Scientist: The target is a DsrE family protein from Weissella soli: MDVIFHIDETIKWPTVLSNLKHMNEWYKQTGTTGTIELLINGEAVEQAMKASDVNFTEMIDRNIKIAVCQNSLDQRQIAKEDLKDAVSLVVPSGVVELAIKQQQGYSYIKP

The starting binder is a nanobody, numbered sequentially along its chain: DVQLVESGGGLVQPGGSLRLSCAASESISSIFFLAWYRQGPGEQRELVAVIFRRGRTSYADSVKGRFTISRDNAKNMVYLLMSNLRPEDTAVYYCNRDDDGPWGQGTQVTVSS

Modelled complex:
Amino acid sequence: MDVIFHIDETIKWPTVLSNLKHMNEWYKQTGTTGTIELLINGEAVEQAMKASDVNFTEMIDRNIKIAVCQNSLDQRQIAKEDLKDAVSLVVPSGVVELAIKQQQGYSYIKP
Amino acid sequence: DVQLVESGGGLVQPGGSLRLSCAASESISSIFFLAWYRQGPGEQRELVAVIFRRGRTSYADSVKGRFTISRDNAKNMVYLLMSNLRPEDTAVYYCNRDDDGPWGQGTQVTVSS
């Protein structure tokens, strides 16, 4: 089972982090395999910066794929080298990534 | 485990102010985020304000410019200063470090003329 979580507002980090934790636990408890991706766009890309307060390594299981929207970075003048090492990839457009993954059969979850 | 106890609620007129307090049973200095939530009559609980470990804050649109979250690590306290209160702000307010609980009893805020 493949899922893509979406965060685009900073206020949502507590909810998204909790939901990622529960989904990952459910995968382990049930033996479910597949990809859990977190797509970050909008203002939420600010927490993907090395300088931010959110510690991805401690708060997000390393099996979770973290994708960041390039357009959102450009709008905020954030350079790729300023992103946390835990970020798995930078996609050209967050909305296109969401569409592609849903076309591939990913379940879309926006908490 | 860490217990969070809310206080400071009450009855206030529209346009008024209240400061809510959240007392932690243990040190909060290492907690990555602390947040205030509220639940109005017949509504789902919503997150209204979050403060991260290094002091960055974020707010729901419905309270931006009126509410201020803060933390005092030395006193193990989190505060919510609510200004220019509206009837829509009537709710039980909860402080939490995890969106899924456990939840305390909360503190009732009632905004009524």
């Amino acid at each position: 089972m493949d899922v893509i979580f979406h965060i685009d507002e900073t206020i949502k980090w507590p909810t998204v982090l909790s939901n990622l934790k529960h989904m990952n636990e459910w995968y382990k408890q049930t033996g479910t395999t597949g990809t859990i991706e977190l797509l970050i766009n909008g203002e939420a890309v600010e927490q993907a910066m090395k300088a931010s307060d959110v510690n991805f390594t401690e708060m997000i299981d390393r099996n979770i794929k973290i994708a960041v929207c390039q357009n959102s970075l450009d709008q905020r003048q954030i350079a790729k080298e300023d992103l946390k090492d835990a970020v798995s990839l930078v996609v050209p457009s967050g909305v296109v990534e969401l569409a592609i993954k849903q076309q591939q059969g990913y379940s879309y979850i926006k908490p | 485990d860490v217990q969070l106890v809310e206080s400071g609620g009450g009855l206030v007129q529209p346009g008024g102010s209240l400061r809510l307090s959240c007392a932690a049973s243990e040190s909060i200095s290492s907690i990555f985020f602390l947040a205030w939530y509220r639940q109005g009559p017949g509504e789902q609980r919503e997150l209204v304000a979050v403060i991260f470990r290094r002091g960055r804050t974020s707010y729901a649109d419905s309270v931006k410019g009126r509410f201020t979250i803060s933390r005092d690590n030395a006193k193990n306290m989190v505060y919510l200063l609510m200004s220019n209160l509206r009837p829509e702000d009537t709710a039980v307010y909860y402080c939490n470090r995890d969106d899924d609980g456990p939840w305390g009893q909360g503190t009732q805020v009632t905004v009524s003329s």

How does it sit?

Colleague: All structures and binding effects here are predicted by computation, not measured. The binder's Phe33, Leu47, Val50 and Phe52 cover a hydrophobic patch formed by the target's Ile11, Trp13, Pro14, Leu17 and Val54. In CDR2, Arg54, Gly55 and Arg56 make backbone hydrogen bonds to the target's loop residue Asp53. In CDR3, Asp99 and Asp100 hydrogen-bond to the target's helical Thr15 and His22, respectively.

Scientist: What does R56L do? Besides its backbone bond, the binder's Arg56 forms a salt bridge with the target's Glu46.

Colleague: Predicted affinity rises, making this the best design so far. Leu56 gives up the salt bridge but keeps the backbone bond and packs against Asp53. Elsewhere, the binder's Arg54 gains a hydrogen bond to the target's Ser52 backbone, and its Phe32 leaves the target's Asn55. Close packing may be worth more here than an ion pair competing with water.

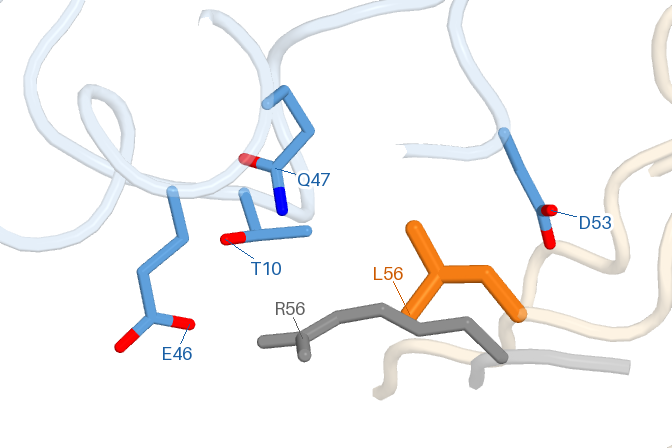
R56L is shown with the old side chain gray, the new one orange, and the target's Thr10, Glu46, Gln47 and Asp53 blue. Each close-up shows one of several predicted models, with close polar atoms joined by dashes; some don't hold up in repeat predictions, and the text doesn't count them.

Scientist: And F52L, in CDR2? Phe52 now rests against the target's Asp53 and Val54.

Colleague: The variant is far less likely to bind, by the model, and has no reliable pose. Leucine is still hydrophobic, but presumably cannot replace the broad, flat ring.

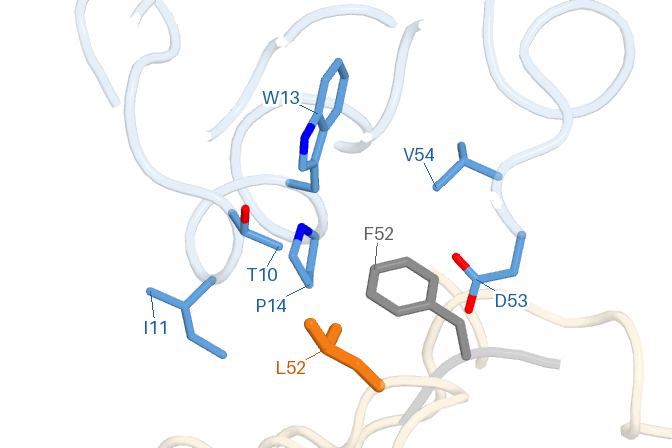
F52L is shown near the target's Trp13, Pro14, Asp53 and Val54.

Scientist: In CDR1, Phe32 lies against the target's Glu58 and Met59. What happens with F32D?

Colleague: The modelled interface improves greatly, and the change is carried forward. Asp32 packs against the target's Asn55. The binder's Arg54 regains its backbone bond to Asp53, while Phe33 loses contact with the target's Met59. A small polar residue may suit this partly polar spot better than a bulky ring.

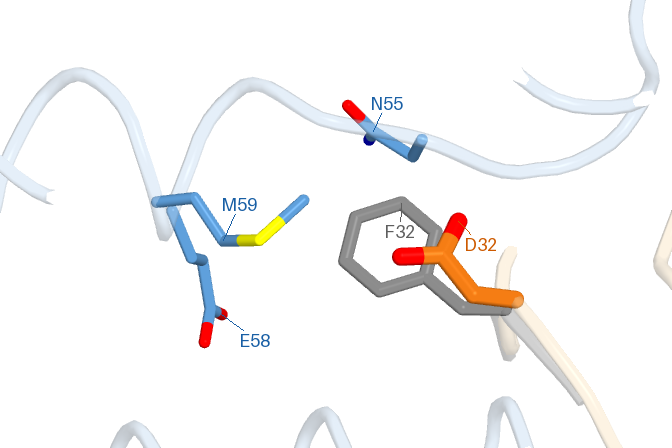
F32D is shown with the target's Asn55, Glu58 and Met59.

Scientist: What about F33L/G55S? Phe33 sits on the target's Pro14, and Gly55 makes a backbone bond to its Asp53.

Colleague: Predicted affinity falls sharply, with no dependable placement on the target. Leucine may cover the proline poorly, or serine may strain a loop that needs glycine's flexibility. This pair cannot separate those possibilities.

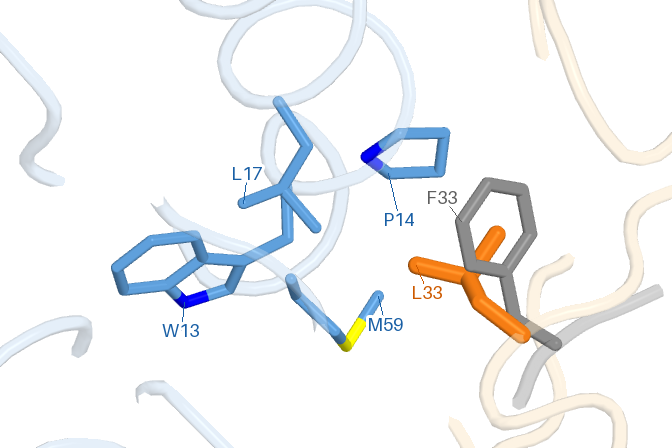
F33L is shown near the target's Trp13, Pro14, Leu17 and Met59.

Scientist: Take R54K. The binder's Arg54 meets the target's Asp53 through packing, a backbone bond and a salt bridge, and also hydrogen-bonds to the target's Ala51 backbone.

Colleague: Predicted affinity is about the same, so the change is not kept. Lys54 retains the packing and backbone bond but loses the salt bridge and the Ala51 bond, suggesting that those contribute little.

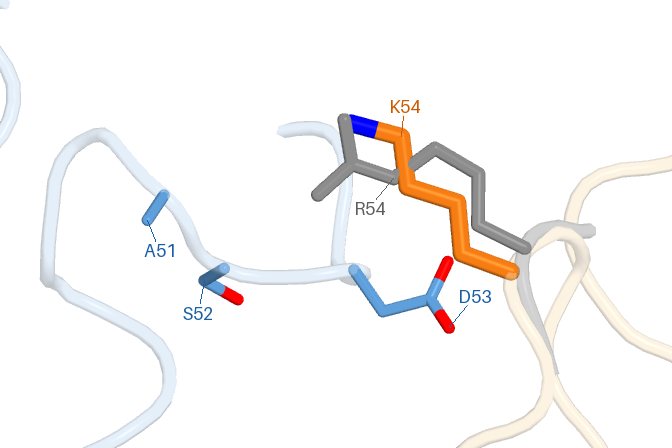
R54K is shown beside the target's Ala51, Ser52 and Asp53.

Scientist: How does F52Y fare? At this stage Phe52 touches the target's Trp13, Asp53 and Val54.

Colleague: The modelled interface deteriorates. Tyr52 keeps Asp53 and Val54 but loses Trp13, and the binder's Ser58 no longer packs against the target's Thr10. The added hydroxyl probably shifts the ring in a snug, largely nonpolar site.

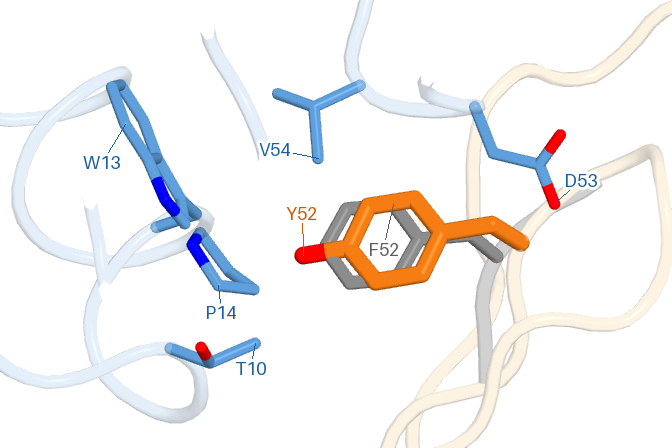
F52Y is shown among the target's Thr10, Trp13, Pro14, Asp53 and Val54.

Scientist: And F33K, replacing the ring that rests on the target's Pro14?

Colleague: Binding becomes much less likely, by the model, and no trustworthy pose emerges. A flexible, charged chain is probably a poor cover for the proline's nonpolar surface.

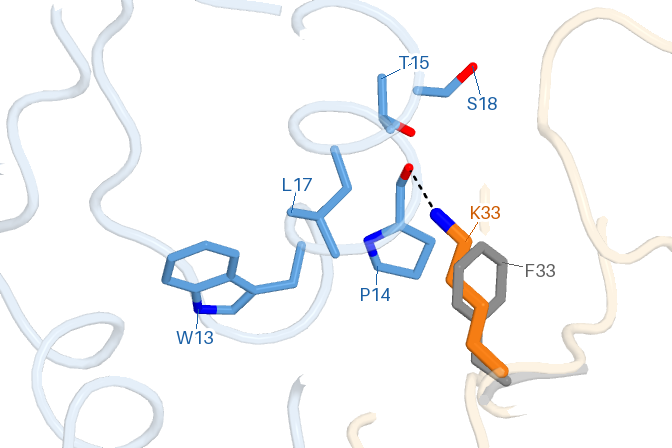
F33K is shown near the target's Trp13, Pro14, Leu17 and Ser18.

Scientist: F33I puts a branched hydrophobic residue at that same Pro14 contact. What follows?

Colleague: There is a large fall in predicted affinity. Ile33 still touches Pro14, but the binder's Asp99 loses its hydrogen bond to the target's Thr15. Hydrophobicity alone seems insufficient, and the ring's shape may help seat the neighbouring CDR3.

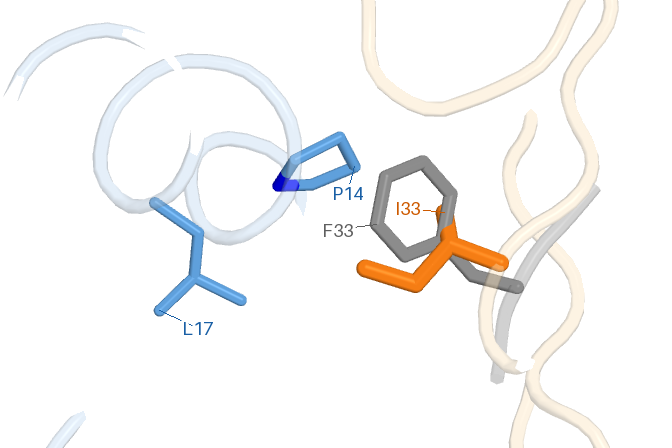
F33I is shown with the target's Pro14 and Leu17.

Scientist: Consider F52L/R54H. Phe52 contacts the target's Trp13, Asp53 and Val54, and Arg54 bonds to its Ala51 and Asp53.

Colleague: The modelled interface deteriorates badly, leaving no credible pose. F52L alone did likewise on an earlier design, so losing the ring could be enough, and histidine's own effect is unknown.

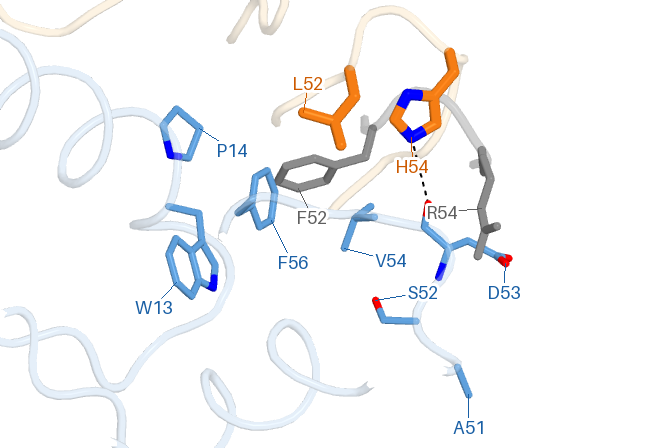
F52L/R54H is shown near the target's Trp13, Ala51, Asp53 and Val54.

Scientist: What does F52R do where the ring meets the target's Trp13, Asp53 and Val54?

Colleague: Predicted affinity falls steeply, and the binder has no convincing placement. Arginine could in principle pair with Asp53, but burying a charge beside tryptophan and valine probably costs too much.

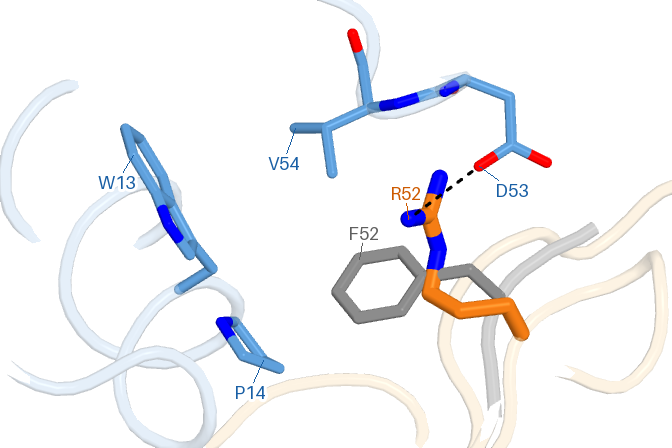
F52R is shown near the target's Trp13, Pro14, Asp53 and Val54.

Scientist: And R54K/S58A? Arg54 has its bonds to the target's Ala51 and Asp53. Ser58 packs against the target's Thr10 and Ile11 and hydrogen-bonds to the Ile11 backbone.

Colleague: This variant is more likely to bind, by the model, and becomes the best design so far. Lys54 holds Asp53 as it did when tried alone, and Ala58 keeps its packing without the hydrogen bond. The binder's framework Asp61 also comes close to the like-charged target Glu9. Since R54K alone was neutral, the gain probably comes from alanine, whose methyl suits Ile11 and avoids burying a hydroxyl.

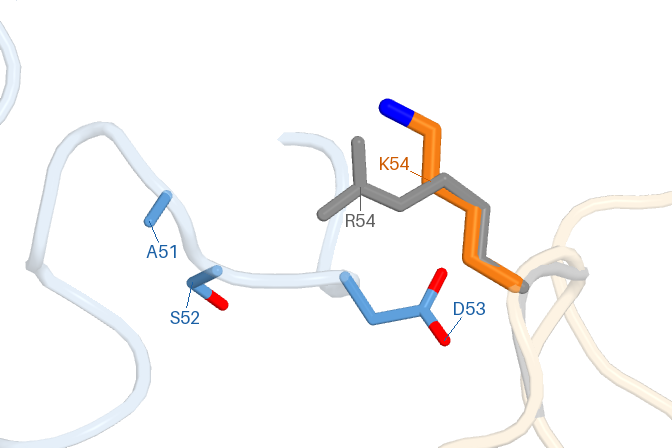
The R54K change is shown with the target's Ala51, Ser52 and Asp53.

Scientist: Ala58 now lies against the target's Thr10 and Ile11. What comes of A58V?

Colleague: A marked deterioration of the modelled interface. Val58 touches the same residues, but the binder's Leu47 leaves the target's Pro14, and Asp32 loses its packing and a hydrogen bond it had gained with the target's Asn55. The extra bulk probably nudges the whole binder out of position.

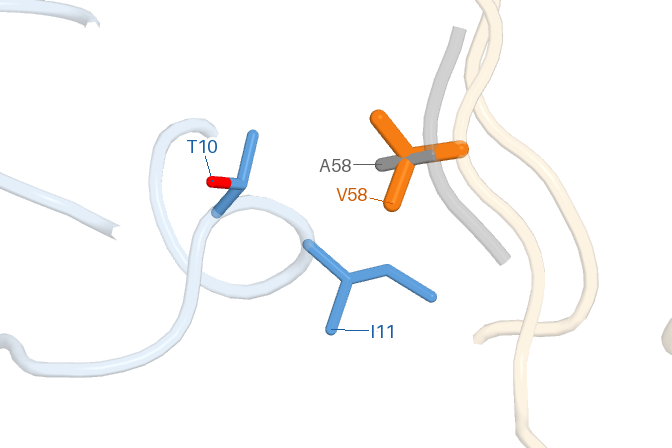
A58V is shown against the target's Thr10 and Ile11.

Scientist: How about T57I/Y59H in CDR2? Thr57 has no lasting target contact, and Tyr59 only grazes the target's Ile11.

Colleague: Predicted affinity falls. Ile57 likewise makes no stable contact, and His59 just brushes Ile11, while the binder's Asp32 trades the target's Asn55 for its Met59. The local contacts don't explain the loss, and neither change can be singled out.

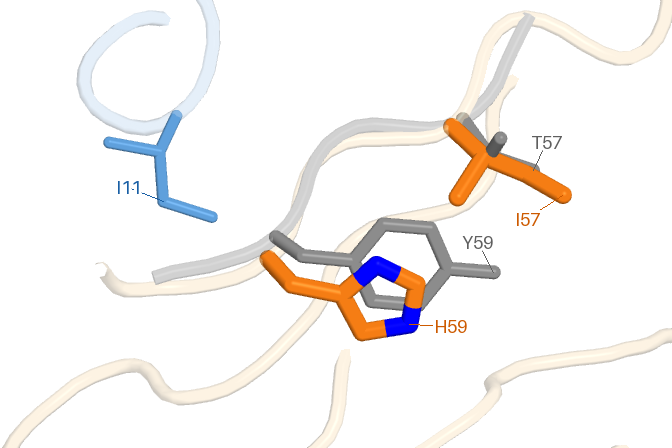
T57I/Y59H is shown near the target's Ile11.

Scientist: Then D32I/F52A? Asp32 packs against and hydrogen-bonds to the target's Asn55, and Phe52 covers its Trp13, Asp53 and Val54.

Colleague: By the model, this pair is far less likely to bind, and its pose is unresolved. Isoleucine cannot make a side-chain hydrogen bond, and alanine presumably leaves a cavity. Either could contribute.

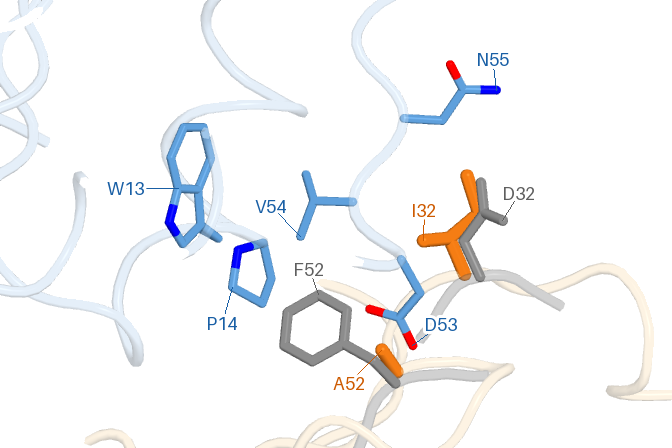
D32I/F52A is shown near the target's Trp13, Asp53, Val54 and Asn55.

Scientist: What about L56H/D100Q? Leu56 now packs against the target's Gln47 and Asp53, with a backbone bond to the latter. Asp100 touches and hydrogen-bonds to the target's His22.

Colleague: The modelled interface deteriorates severely. His56 keeps only the backbone bond, and Gln100 touches His22 without bonding. The binder's Phe52 also leaves Asp53. Its Asp99 gains a hydrogen bond to the target's Ser18, and Asp61 moves away from the target's Glu9, but these apparently cannot compensate. The blame could lie with either change.

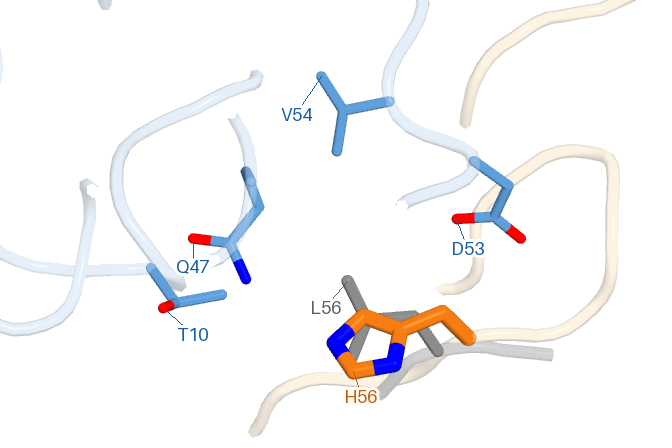
L56H is shown with the target's Thr10, Gln47, Asp53 and Val54.

Scientist: In CDR1, Ser29 has no stable contact with the target. What does S29F do?

Colleague: Predicted affinity is essentially unchanged, and the change is left behind. Phe29 finds no partner either, probably being too far away. The binder's Leu56 loses the target's Gln47, with no evident cost.

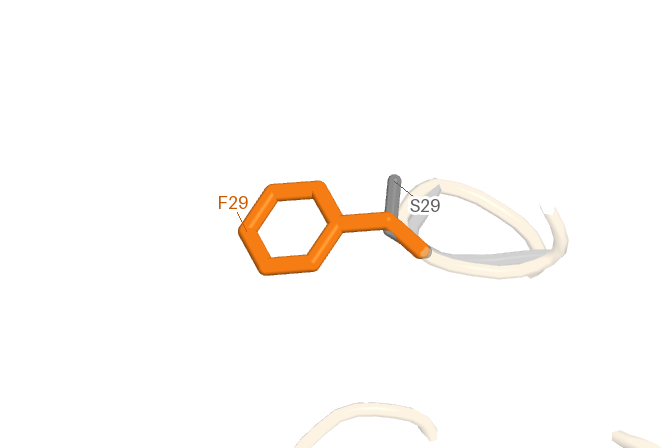
S29F is shown with no target residue close enough to draw.

Scientist: And S30G next door, where the serine also lacks a lasting contact?

Colleague: The modelled interface holds steady, so the best design so far stays as it is. Gly30 makes no stable contact, and the hydroxyl appears dispensable.

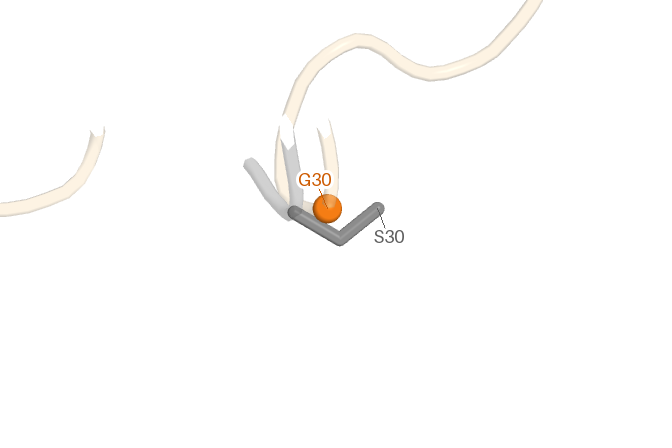
S30G is shown, with no target residue within drawing range.

Scientist: How does F52I fare at the contact with the target's Trp13, Asp53 and Val54?

Colleague: Predicted affinity falls a long way, and no pose is well supported. Like leucine, isoleucine probably lacks the reach and flat face this site needs.

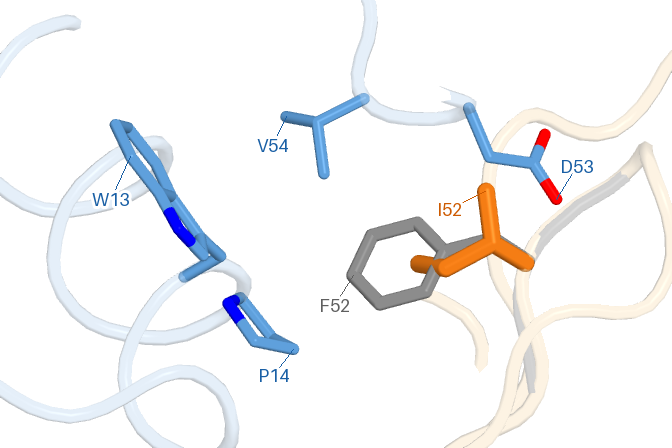
F52I, laid onto the earlier design's pose, is shown with the target's Trp13, Pro14, Asp53 and Val54.

Scientist: And A58G/D99F? Ala58 packs against the target's Thr10 and Ile11, while Asp99 touches and hydrogen-bonds to its Thr15.

Colleague: The model makes binding much less likely. Gly58 and Phe99 only skim those partners, and the binder's Asp32 loses the target's Asn55. Removing the methyl and the hydrogen bond may both loosen the fit, but their shares are unknown.

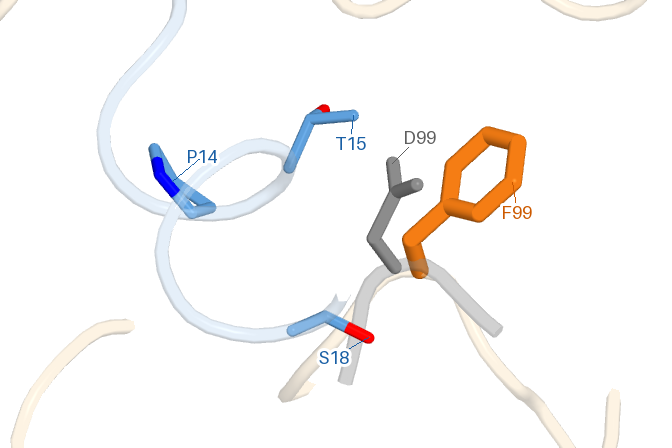
D99F is shown near the target's Pro14, Thr15 and Ser18.

Scientist: Which design comes out best overall?

Colleague: The one carrying F32D/R54K/R56L/S58A. Its predicted affinity is far above the starting design's, although confidence in the modelled interface is only moderate. Its sequence is: DVQLVESGGGLVQPGGSLRLSCAASESISSIDFLAWYRQGPGEQRELVAVIFRKGLTAYADSVKGRFTISRDNAKNMVYLLMSNLRPEDTAVYYCNRDDDGPWGQGTQVTVSS

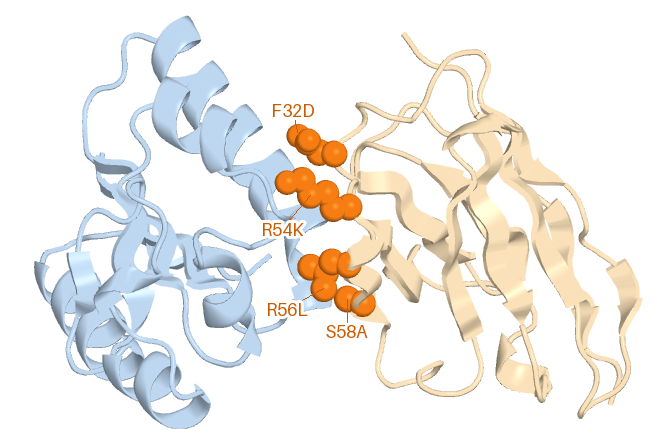
The final complex is shown with the target pale blue, the binder pale orange, and side chains that differ from the start as orange spheres.

Scientist: So what does this target want from a binder?

Colleague: The predictions favor phenylalanine at binder positions 33 and 52, covering the target's Pro14 and its Trp13 and Val54, respectively. They favor backbone bonds from positions 54 to 56 to the target's Asp53, with arginine or lysine at 54 and leucine packing at 56. Alanine suits position 58, against the target's Thr10 and Ile11, and aspartate suits 32, beside its Asn55. The framework's Leu47 and Val50 also cover the hydrophobic patch but were never varied. Asp99 and Asp100 seem worth keeping for the target's Thr15 and His22, though they were changed only alongside other positions.

The predictions argue against aliphatic or positively charged replacements for either ring, a hydroxyl on the ring at 52, and extra bulk at 58. The changes at 29 and 30 offer no modelled gain, and close fit appears to matter more than the salt bridges from 54 and 56.